Target, a leucine rich repeat variant protein from Serinicoccus (possibly a single domain of it): MSCVTFLTDEQRRRLHLAALDGTPVSTFRSPEVTGSTLRRLRALAQDPRPGIRASAAAHRHAPADLLHTLADDEDTRVRVALARNAWAGPDLLDRLAGDAAAAVRQWVAVHPAAPAQARKRLAQDEDPQVRAVLAMVTSSR

Starting binder, a nanobody (VHH) of 115 residues: QVQLQESGGGLVQAGGSLRLSCAASGSIFSDSWLTWYRQAPGKQREWVATMNEDGETMYASSVEGRFTLSRDNAKNTVYLQMNSLKPEDTAVYYCNLYDDGTMYWGQGTQVTVSS

Folding the sequences together gives this model.
């Protein structure tokens, strides 16, 4: 599978983390890419700032157990980041289809990996915008 | 207000290639997902491929390995490179932009693959 990007995933992550943390990017040296990436992701997921936790939720390499923990996060930005994660698996998306926030459910509705059971529930969603978004993206199937 | 314009469709023989373009006027694709859908005559619209705001790509299994998304931010344009085309790929191709509750659609471009 070929992925065309304008920055590498790691470069993008480092810029997002630096911006959220306030680290000056003008002196940015590429942080050493180490086997500690998973430890850093788990630490970011515990940060008191929701924007920082959202960066962990959006990470391509975040392990599934971490993503499922973040699905319980009180801040909607973190849960939206999960629903917008291109690498989110169908089990996580099915769980997020039941999220209390309509914004999260709308992003699940447009996510191509959303499983059929999630789409079935979203078709009956209480929020008319969730139903409209789903209808627009699934009418071709 | 965002307007989308598809181009690059046409007639091609099976095994051939085409590159579709989706050009946006107005907003840049910084917070949006851009998706290609296709609709064959008499059939429902189906998802083809999506690029998120970070440039990460997802593909329908029917096109994976044959179709490739790319983006040119300077031109506000996303491309769909379609290789190894099959008659089953014949459809009108639409680009769609979704930005947190708002959807924009292009007018579509016809792709016809002859056997």

The site on the target combined helical residues, among them Arg84, Trp107, Val110, Val133, Met136 and Val137, with loop residues such as Ala86, His111 and Pro112. Residues are numbered sequentially along each chain, without an antibody numbering scheme. All structures and effects described here came from computational prediction, and none was confirmed by experiment.

In the starting complex, three nanobody residues converged on target Arg84. Asp31 of CDR1 hydrogen-bonded to it through the backbone, Glu53 of CDR2 formed a salt bridge, and Trp33 lay against it and against target Trp107 and His111. Binder Met58 covered target Ala86 and Pro112. From CDR3, Tyr98 and Met103 met the target's hydrophobic helical surface, and the Gly101 backbone bonded to target Gln129. The framework also took part, with Tyr37 against target Val137, Trp47 against Pro112, and Gln44 beside Ser139 and Ser140. Each step was made from, and compared with, the best design so far, called the incumbent.

## Step 1: F29V/E53D

With F29V/E53D, predicted affinity fell sharply, and the starting design remained the incumbent. Binder Phe29 in CDR1 had made no consistent contact with the target, whereas Glu53 had paired with target Arg84. The variant could not be placed reliably on the target. Aspartate keeps the charge of glutamate but reaches less far, and a smaller residue at 29 might leave CDR1 less well supported. The two possibilities could not be separated.

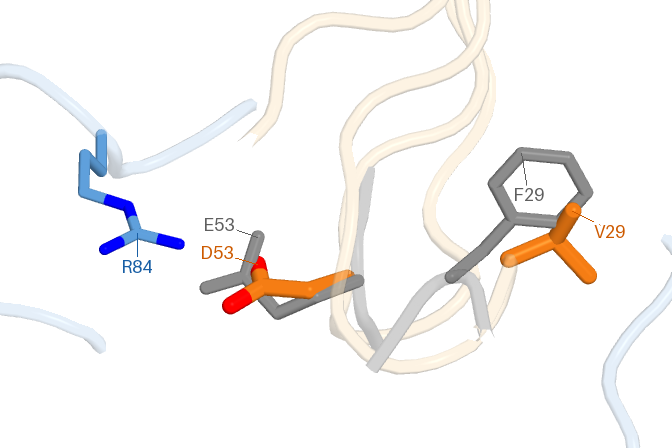
F29V/E53D laid onto the earlier pose near target Arg84, with old side chains in gray, new ones in orange and target residues in blue. Throughout, dashed lines are the polar contacts of just the one model drawn; only those that persist from model to model count as bonds in the text.

## Step 2: M103N

The single mutation M103N was computed to be strongly unfavorable and was discarded. Met103 in CDR3 had rested against target Met136 and Val137, and with asparagine no credible complex emerged. Methionine is long, flexible and nonpolar, so it can mould itself to a hydrophobic surface. A short amide probably covered less of that surface and found little to replace its hydrogen bonds with water.

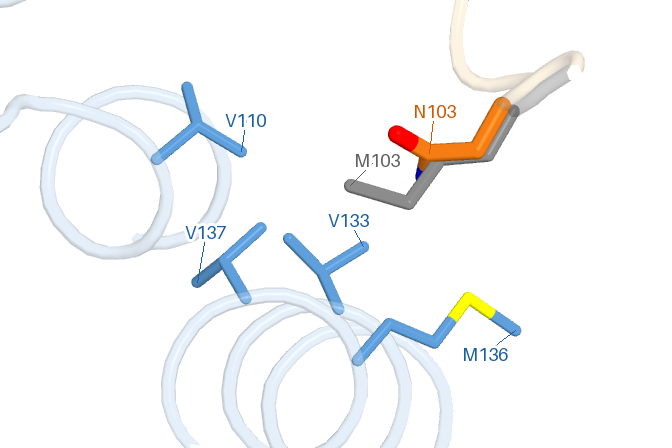
M103N laid onto the earlier pose, with target Val110, Val133, Met136 and Val137.

## Step 3: E53D/M58R

Predicted affinity was lower for E53D/M58R, and neither CDR2 mutation was kept. The nanobody shifted, but Asp53 still formed the salt bridge to target Arg84, so the shorter acid could reach. Binder Arg58 stayed against target Ala86 and hydrogen-bonded to its backbone, while losing the contact that methionine had made with Pro112. The new polar bond may have been poor compensation for nonpolar contact with the proline ring, although a cost from Asp53 could not be excluded.

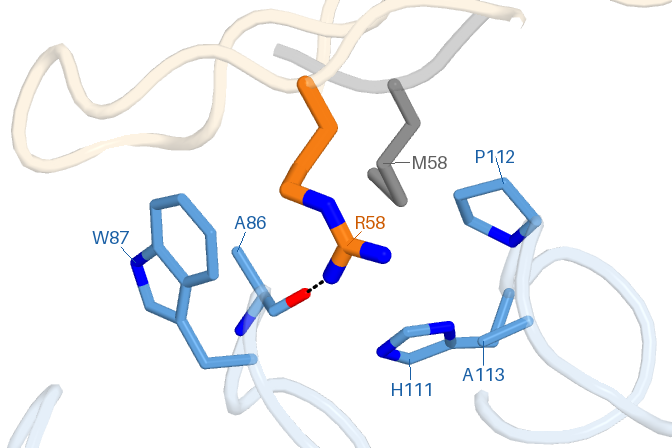
M58R beside target Ala86, Trp87, His111, Pro112 and Ala113.

## Step 4: N52F/Y98A

Predicted affinity rose with N52F/Y98A, which became the incumbent. In CDR2, Asn52 had only grazed target Ala86, whereas Phe52 settled against Ala86, His111 and Pro112. In CDR3, Tyr98 had hydrogen-bonded to target Gln106 and contacted Trp107, Val110 and Val133, but Ala98 kept only a light touch on Trp107.

The nanobody repositioned. Binder Asp100 gained a salt bridge to target Arg84, Met103 picked up Val110 while leaving Met136, and Met58 left Ala86. Plausibly the new ring supplied nonpolar contact with the target's loops while removal of the tyrosine let CDR3 settle differently. Neither mutation was tested alone, so the gain belonged to the pair.

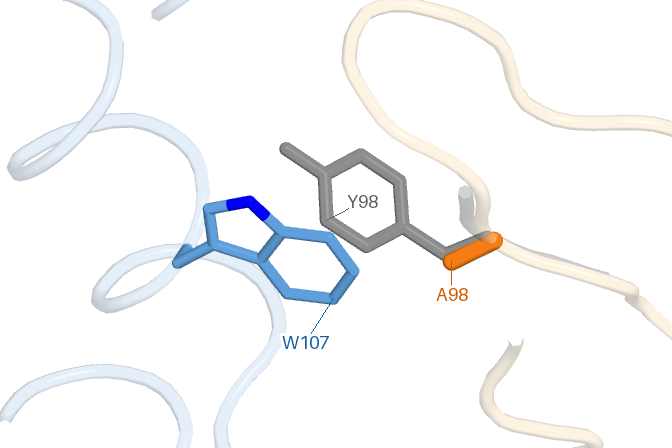
Y98A beside target Trp107, with the old binder laid onto the new pose.

## Step 5: S32I/D99I

S32I/D99I lowered predicted affinity and was rejected. Ser32 in CDR1 had been in marginal contact with target Arg84, as had Asp99 in CDR3 with Trp107, and neither isoleucine engaged the target consistently. As the binder moved, Arg84 lost both the backbone hydrogen bond from Asp31 and the salt bridge from Asp100. Each of these residues adjoined a mutated position, suggesting that the branched side chains disturbed their loops while adding no useful hydrophobic contact.

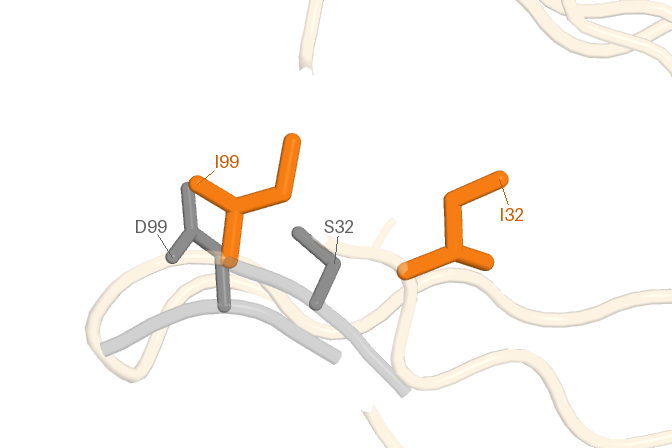
S32I/D99I, with the old binder laid onto the new pose and no target residue near enough to be drawn.

## Step 6: S32I

For S32I alone, predicted affinity was far lower, and the incumbent stood. No dependable binding mode was found. The serine's slight contact with target Arg84 seemed too small to account for this, so the cause may have lain within CDR1, where position 32 sits between the interface residues Asp31 and Trp33. The contacts did not explain why the same mutation had been less damaging alongside D99I.

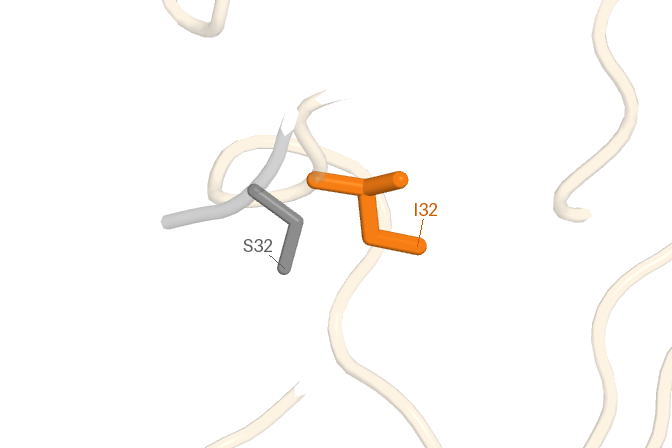
S32I laid onto the earlier pose, with no target residue near enough to be drawn.

## Step 7: F52W

F52W brought a large fall in predicted affinity, so Phe52 was retained. Tryptophan kept the contacts with target Ala86, His111 and Pro112 and even added a hydrogen bond to the Arg84 backbone. However, the nanobody was displaced and its Asp100 lost the salt bridge to Arg84. The larger indole may have fitted only at the expense of the surrounding interface, a cost that the extra local bond did not reveal.

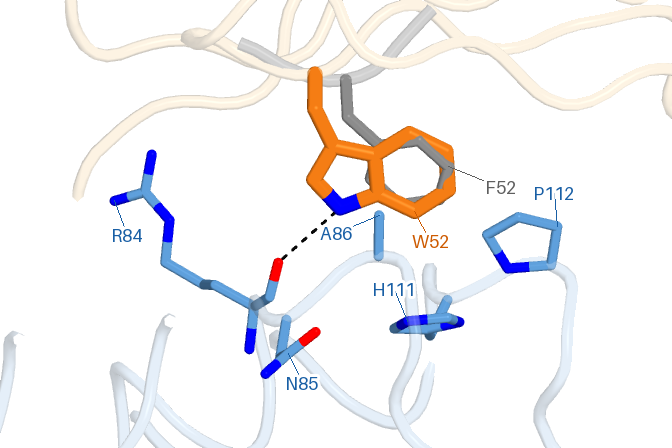
F52W among target Arg84, Asn85, Ala86, His111 and Pro112.

## Step 8: S32Q/M58S

S32Q/M58S was computed to be highly unfavorable and was not carried forward. No well-defined complex was obtained. Glutamine lengthened the small CDR1 residue near target Arg84, while serine removed most of the CDR2 side chain that had lain against Pro112. Both positions had been altered in earlier unfavorable variants, and either could have been responsible here.

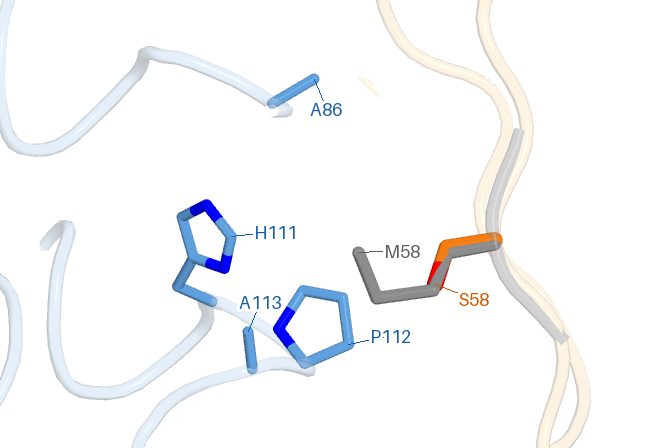
M58S laid onto the earlier pose, with target Ala86, His111, Pro112 and Ala113.

## Step 9: F52I/E53D

Predicted affinity dropped steeply with F52I/E53D, leaving the incumbent in place. Binder Ile52 reached target Ala86 but no longer His111 or Pro112, and Asp53 lost regular contact with the target, including the salt bridge to Arg84. In the altered orientation, binder Trp33 also parted from target Val110. A branched aliphatic side chain apparently could not span the surface covered by a flat ring, though the shorter acid may have shared in the loss.

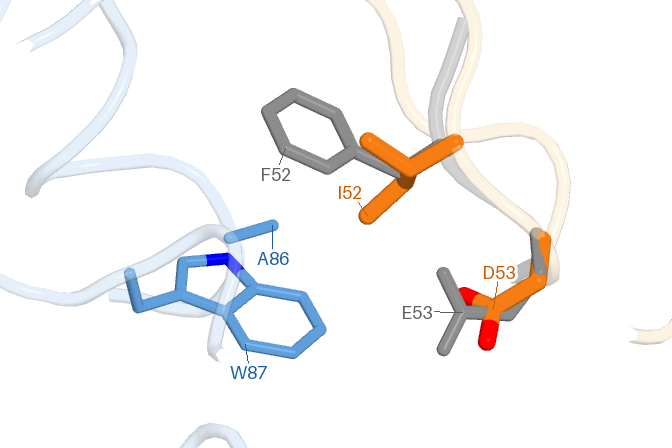
F52I/E53D near target Ala86 and Trp87, with the old binder laid onto the new pose.

## Step 10: E53N

Predicted affinity was higher with E53N, and this mutation joined N52F/Y98A in the incumbent. The salt bridge from binder Glu53 to target Arg84 gave way to a faint contact from asparagine. The nanobody adjusted, and Asp100 also lost its bridge to Arg84, but Asp31 formed one. Framework Gln39 gained contact with target Ser140.

One interpretation is that several binder acids had been crowded around a single arginine, and that neutralizing one allowed a better pairing with Asp31. A salt bridge present in a model was evidently not always worth preserving.

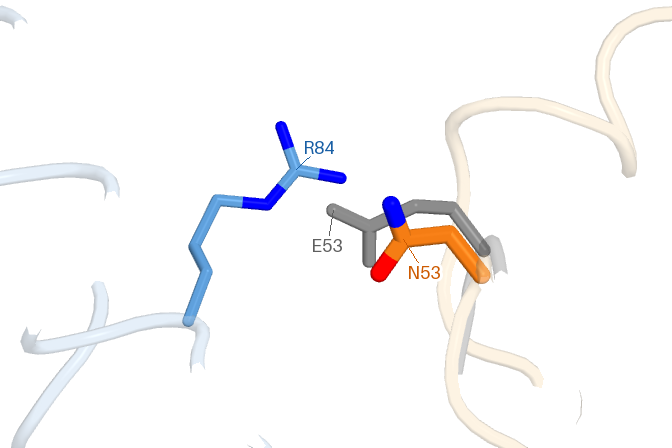
E53N beside target Arg84.

## Step 11: E56A/M103N

With E56A/M103N, predicted affinity was much lower, and the pair was dropped. Glu56 in CDR2 had formed a salt bridge with target Arg60 and leaned on Ala86 and Trp87, while Met103 had covered target Val110, Val133 and Val137. The variant had no reliable position on the target. Since M103N alone had produced the same result in step 2, placing an amide against the valines was the likelier cause.

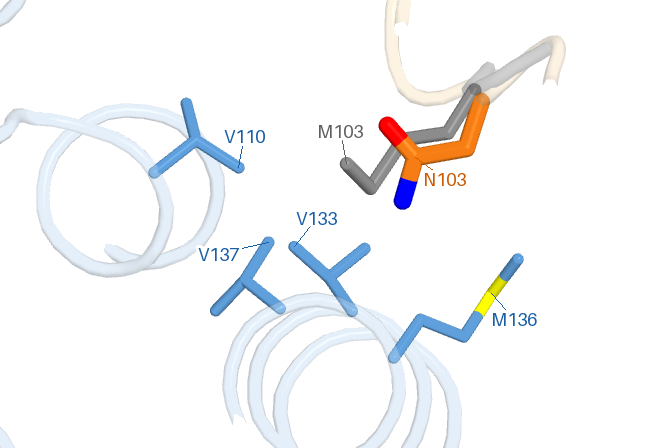
M103N laid onto the earlier pose, facing target Val110, Val133, Met136 and Val137.

## Step 12: E56A/D99E

E56A/D99E left predicted affinity essentially unchanged and did not replace the incumbent. Binder Ala56 kept contact with target Trp87 but gave up Ala86 and the salt bridge to Arg60. Glu99, like the aspartate before it, merely brushed target Trp107. With some movement of the binder, Asp100 gained a hydrogen bond to Trp107 and Gln39 left Ser140. The Arg60 bridge thus appeared dispensable, at least in this combination, which further implicated M103N in step 11.

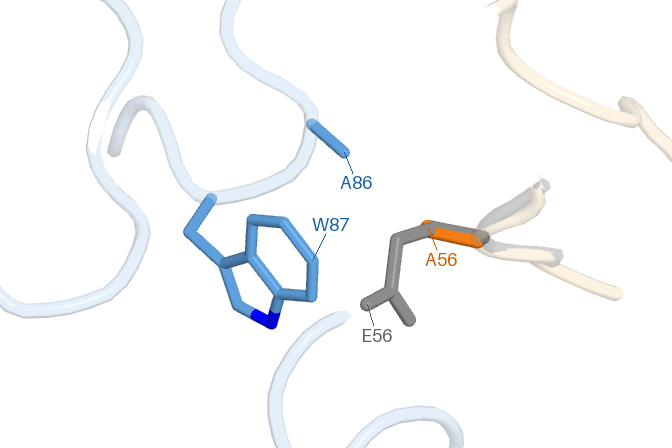
E56A near target Ala86 and Trp87, with the old binder laid onto the new pose.

## Step 13: D31G/N53V

D31G/N53V was computed to be unfavorable and was set aside. Binder Gly31 preserved the backbone hydrogen bond to target Arg84 but, lacking a side chain, could not form the salt bridge. Val53 was as peripheral to Arg84 as asparagine had been. Further away, binder Gln39 and Met58 lost target Ser140 and Ala113, respectively. Removing the arginine's remaining charged partner was a plausible explanation, although the effect of the valine was not isolated.

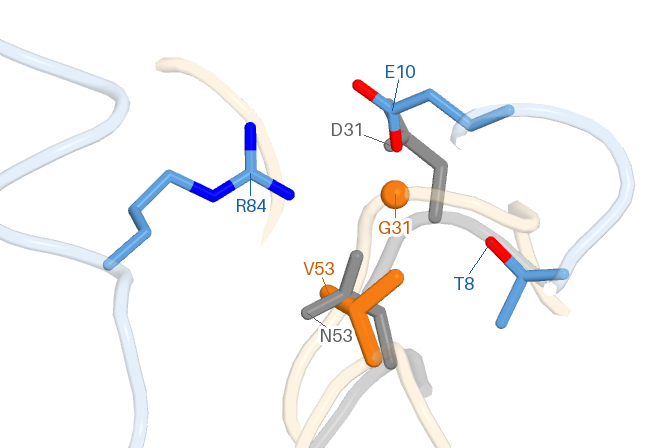
D31G/N53V with target Thr8, Glu10 and Arg84, the old binder laid onto the new pose.

## Step 14: S32K/D100Y

Predicted affinity was about the same after S32K/D100Y, and the incumbent was kept. Binder Lys32, like serine, made only glancing contact with target Arg84. Tyr100 lay against target Ala103 and Trp107, where aspartate had scarcely reached Trp107, and the binder's orientation changed. The added aromatic contact may have offset a cost from lysine, or both mutations may have been neutral. Either way, position 32 could accept a long side chain in this setting, so size alone did not explain its earlier behavior.

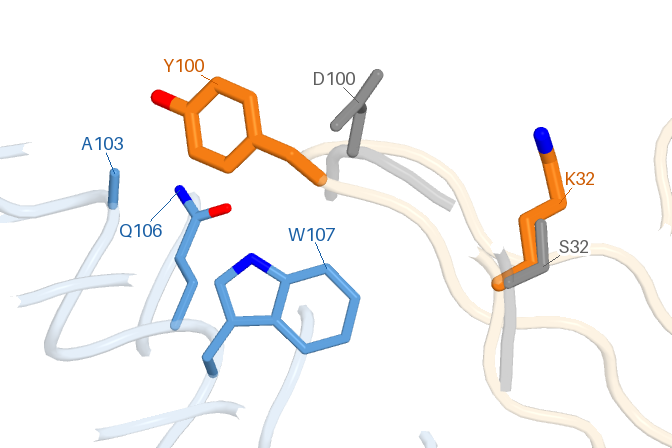
S32K/D100Y with target Ala103, Gln106 and Trp107, the old binder laid onto the new pose.

## Step 15: F52Q

F52Q caused predicted affinity to fall markedly and was rejected. The contacts of binder Phe52 with target Ala86, His111 and Pro112 had no counterpart to examine, because the variant yielded no trustworthy complex. A flexible, polar amide was presumably a poor substitute for a rigid nonpolar face against the histidine and proline rings.

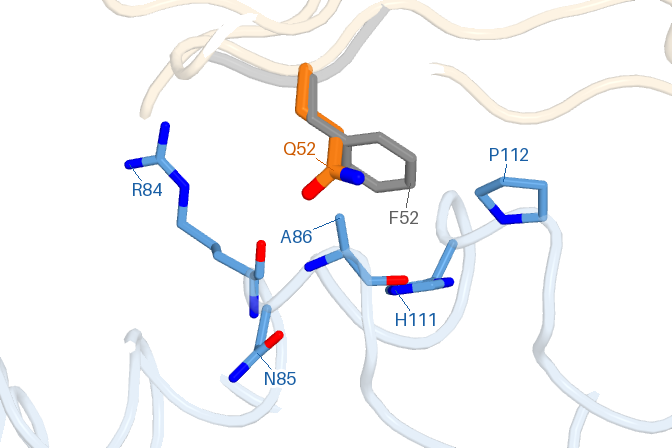
F52Q laid onto the earlier pose, with target Arg84, Asn85, Ala86, His111 and Pro112.

## Step 16: F52L/D99E

Predicted affinity was far lower for F52L/D99E, and neither mutation was adopted. The variant's placement on the target was uncertain. D99E, at the edge of target Trp107, had been part of a neutral pair in step 12, which pointed toward leucine as the cause. Together with the isoleucine variant, this suggested that hydrophobicity alone could not replace phenylalanine against target Ala86, His111 and Pro112.

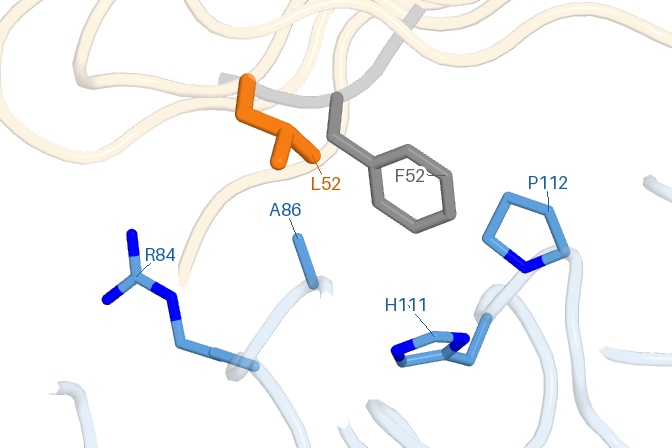
F52L near target Arg84, Ala86, His111 and Pro112.

## Step 17: F52Y

F52Y was computed to be strongly unfavorable, and the incumbent was unchanged. Tyrosine differs from phenylalanine by a single hydroxyl group, yet no convincing complex was predicted. The hydroxyl may have lacked room or a hydrogen-bonding partner where the ring met target Ala86, His111 and Pro112. Along with the tryptophan result, this implied a need for a particular shape beyond aromatic character.

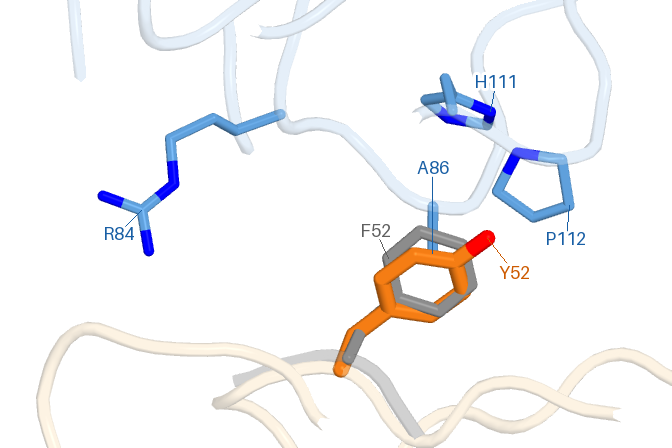
F52Y laid onto the earlier pose, with target Arg84, Ala86, His111 and Pro112.

## The resulting design and the target's preferences

The best design overall carried N52F/E53N/Y98A. Its predicted affinity was far higher than that of the starting nanobody, and its interface was modelled with confidence.

Final sequence: QVQLQESGGGLVQAGGSLRLSCAASGSIFSDSWLTWYRQAPGKQREWVATMFNDGETMYASSVEGRFTLSRDNAKNTVYLQMNSLKPEDTAVYYCNLADDGTMYWGQGTQVTVSS

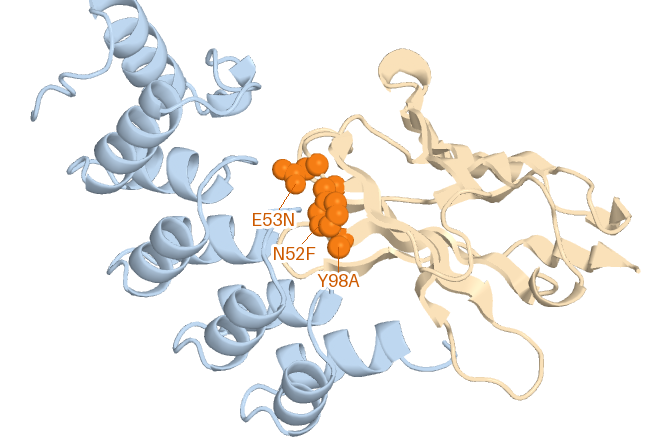
The whole final complex, with the target in pale blue, the binder in pale orange and the side chains that differ from the start as orange spheres.

The predictions favored two nonpolar anchors. The first was binder Phe52 against target Ala86, His111 and Pro112, introduced together with a small alanine at 98. Every variant that replaced it, whether with a larger, aliphatic or more polar residue, had much lower predicted affinity. The second was a long hydrophobic side chain at 103, where methionine covered target Val110, Val133 and Val137. Around these, binder Trp33, Tyr37, Trp47 and Trp105 supplied aromatic contacts and the Gly101 backbone bonded to target Gln129, although none of these was varied.

At target Arg84, the favored arrangement was an acid at binder position 31 with neutral asparagine at 53. Methionine at 58, against target Pro112 and Ala113, and serine at 32 were the safest choices, though the evidence at 58 came only from paired mutations. Binder positions 56, 99 and 100 tolerated some changes without a predicted gain. The predictions argued against replacing Phe52, putting a short polar residue at 103 or isoleucine at 32, and trading well-fitted nonpolar contact for an extra hydrogen bond.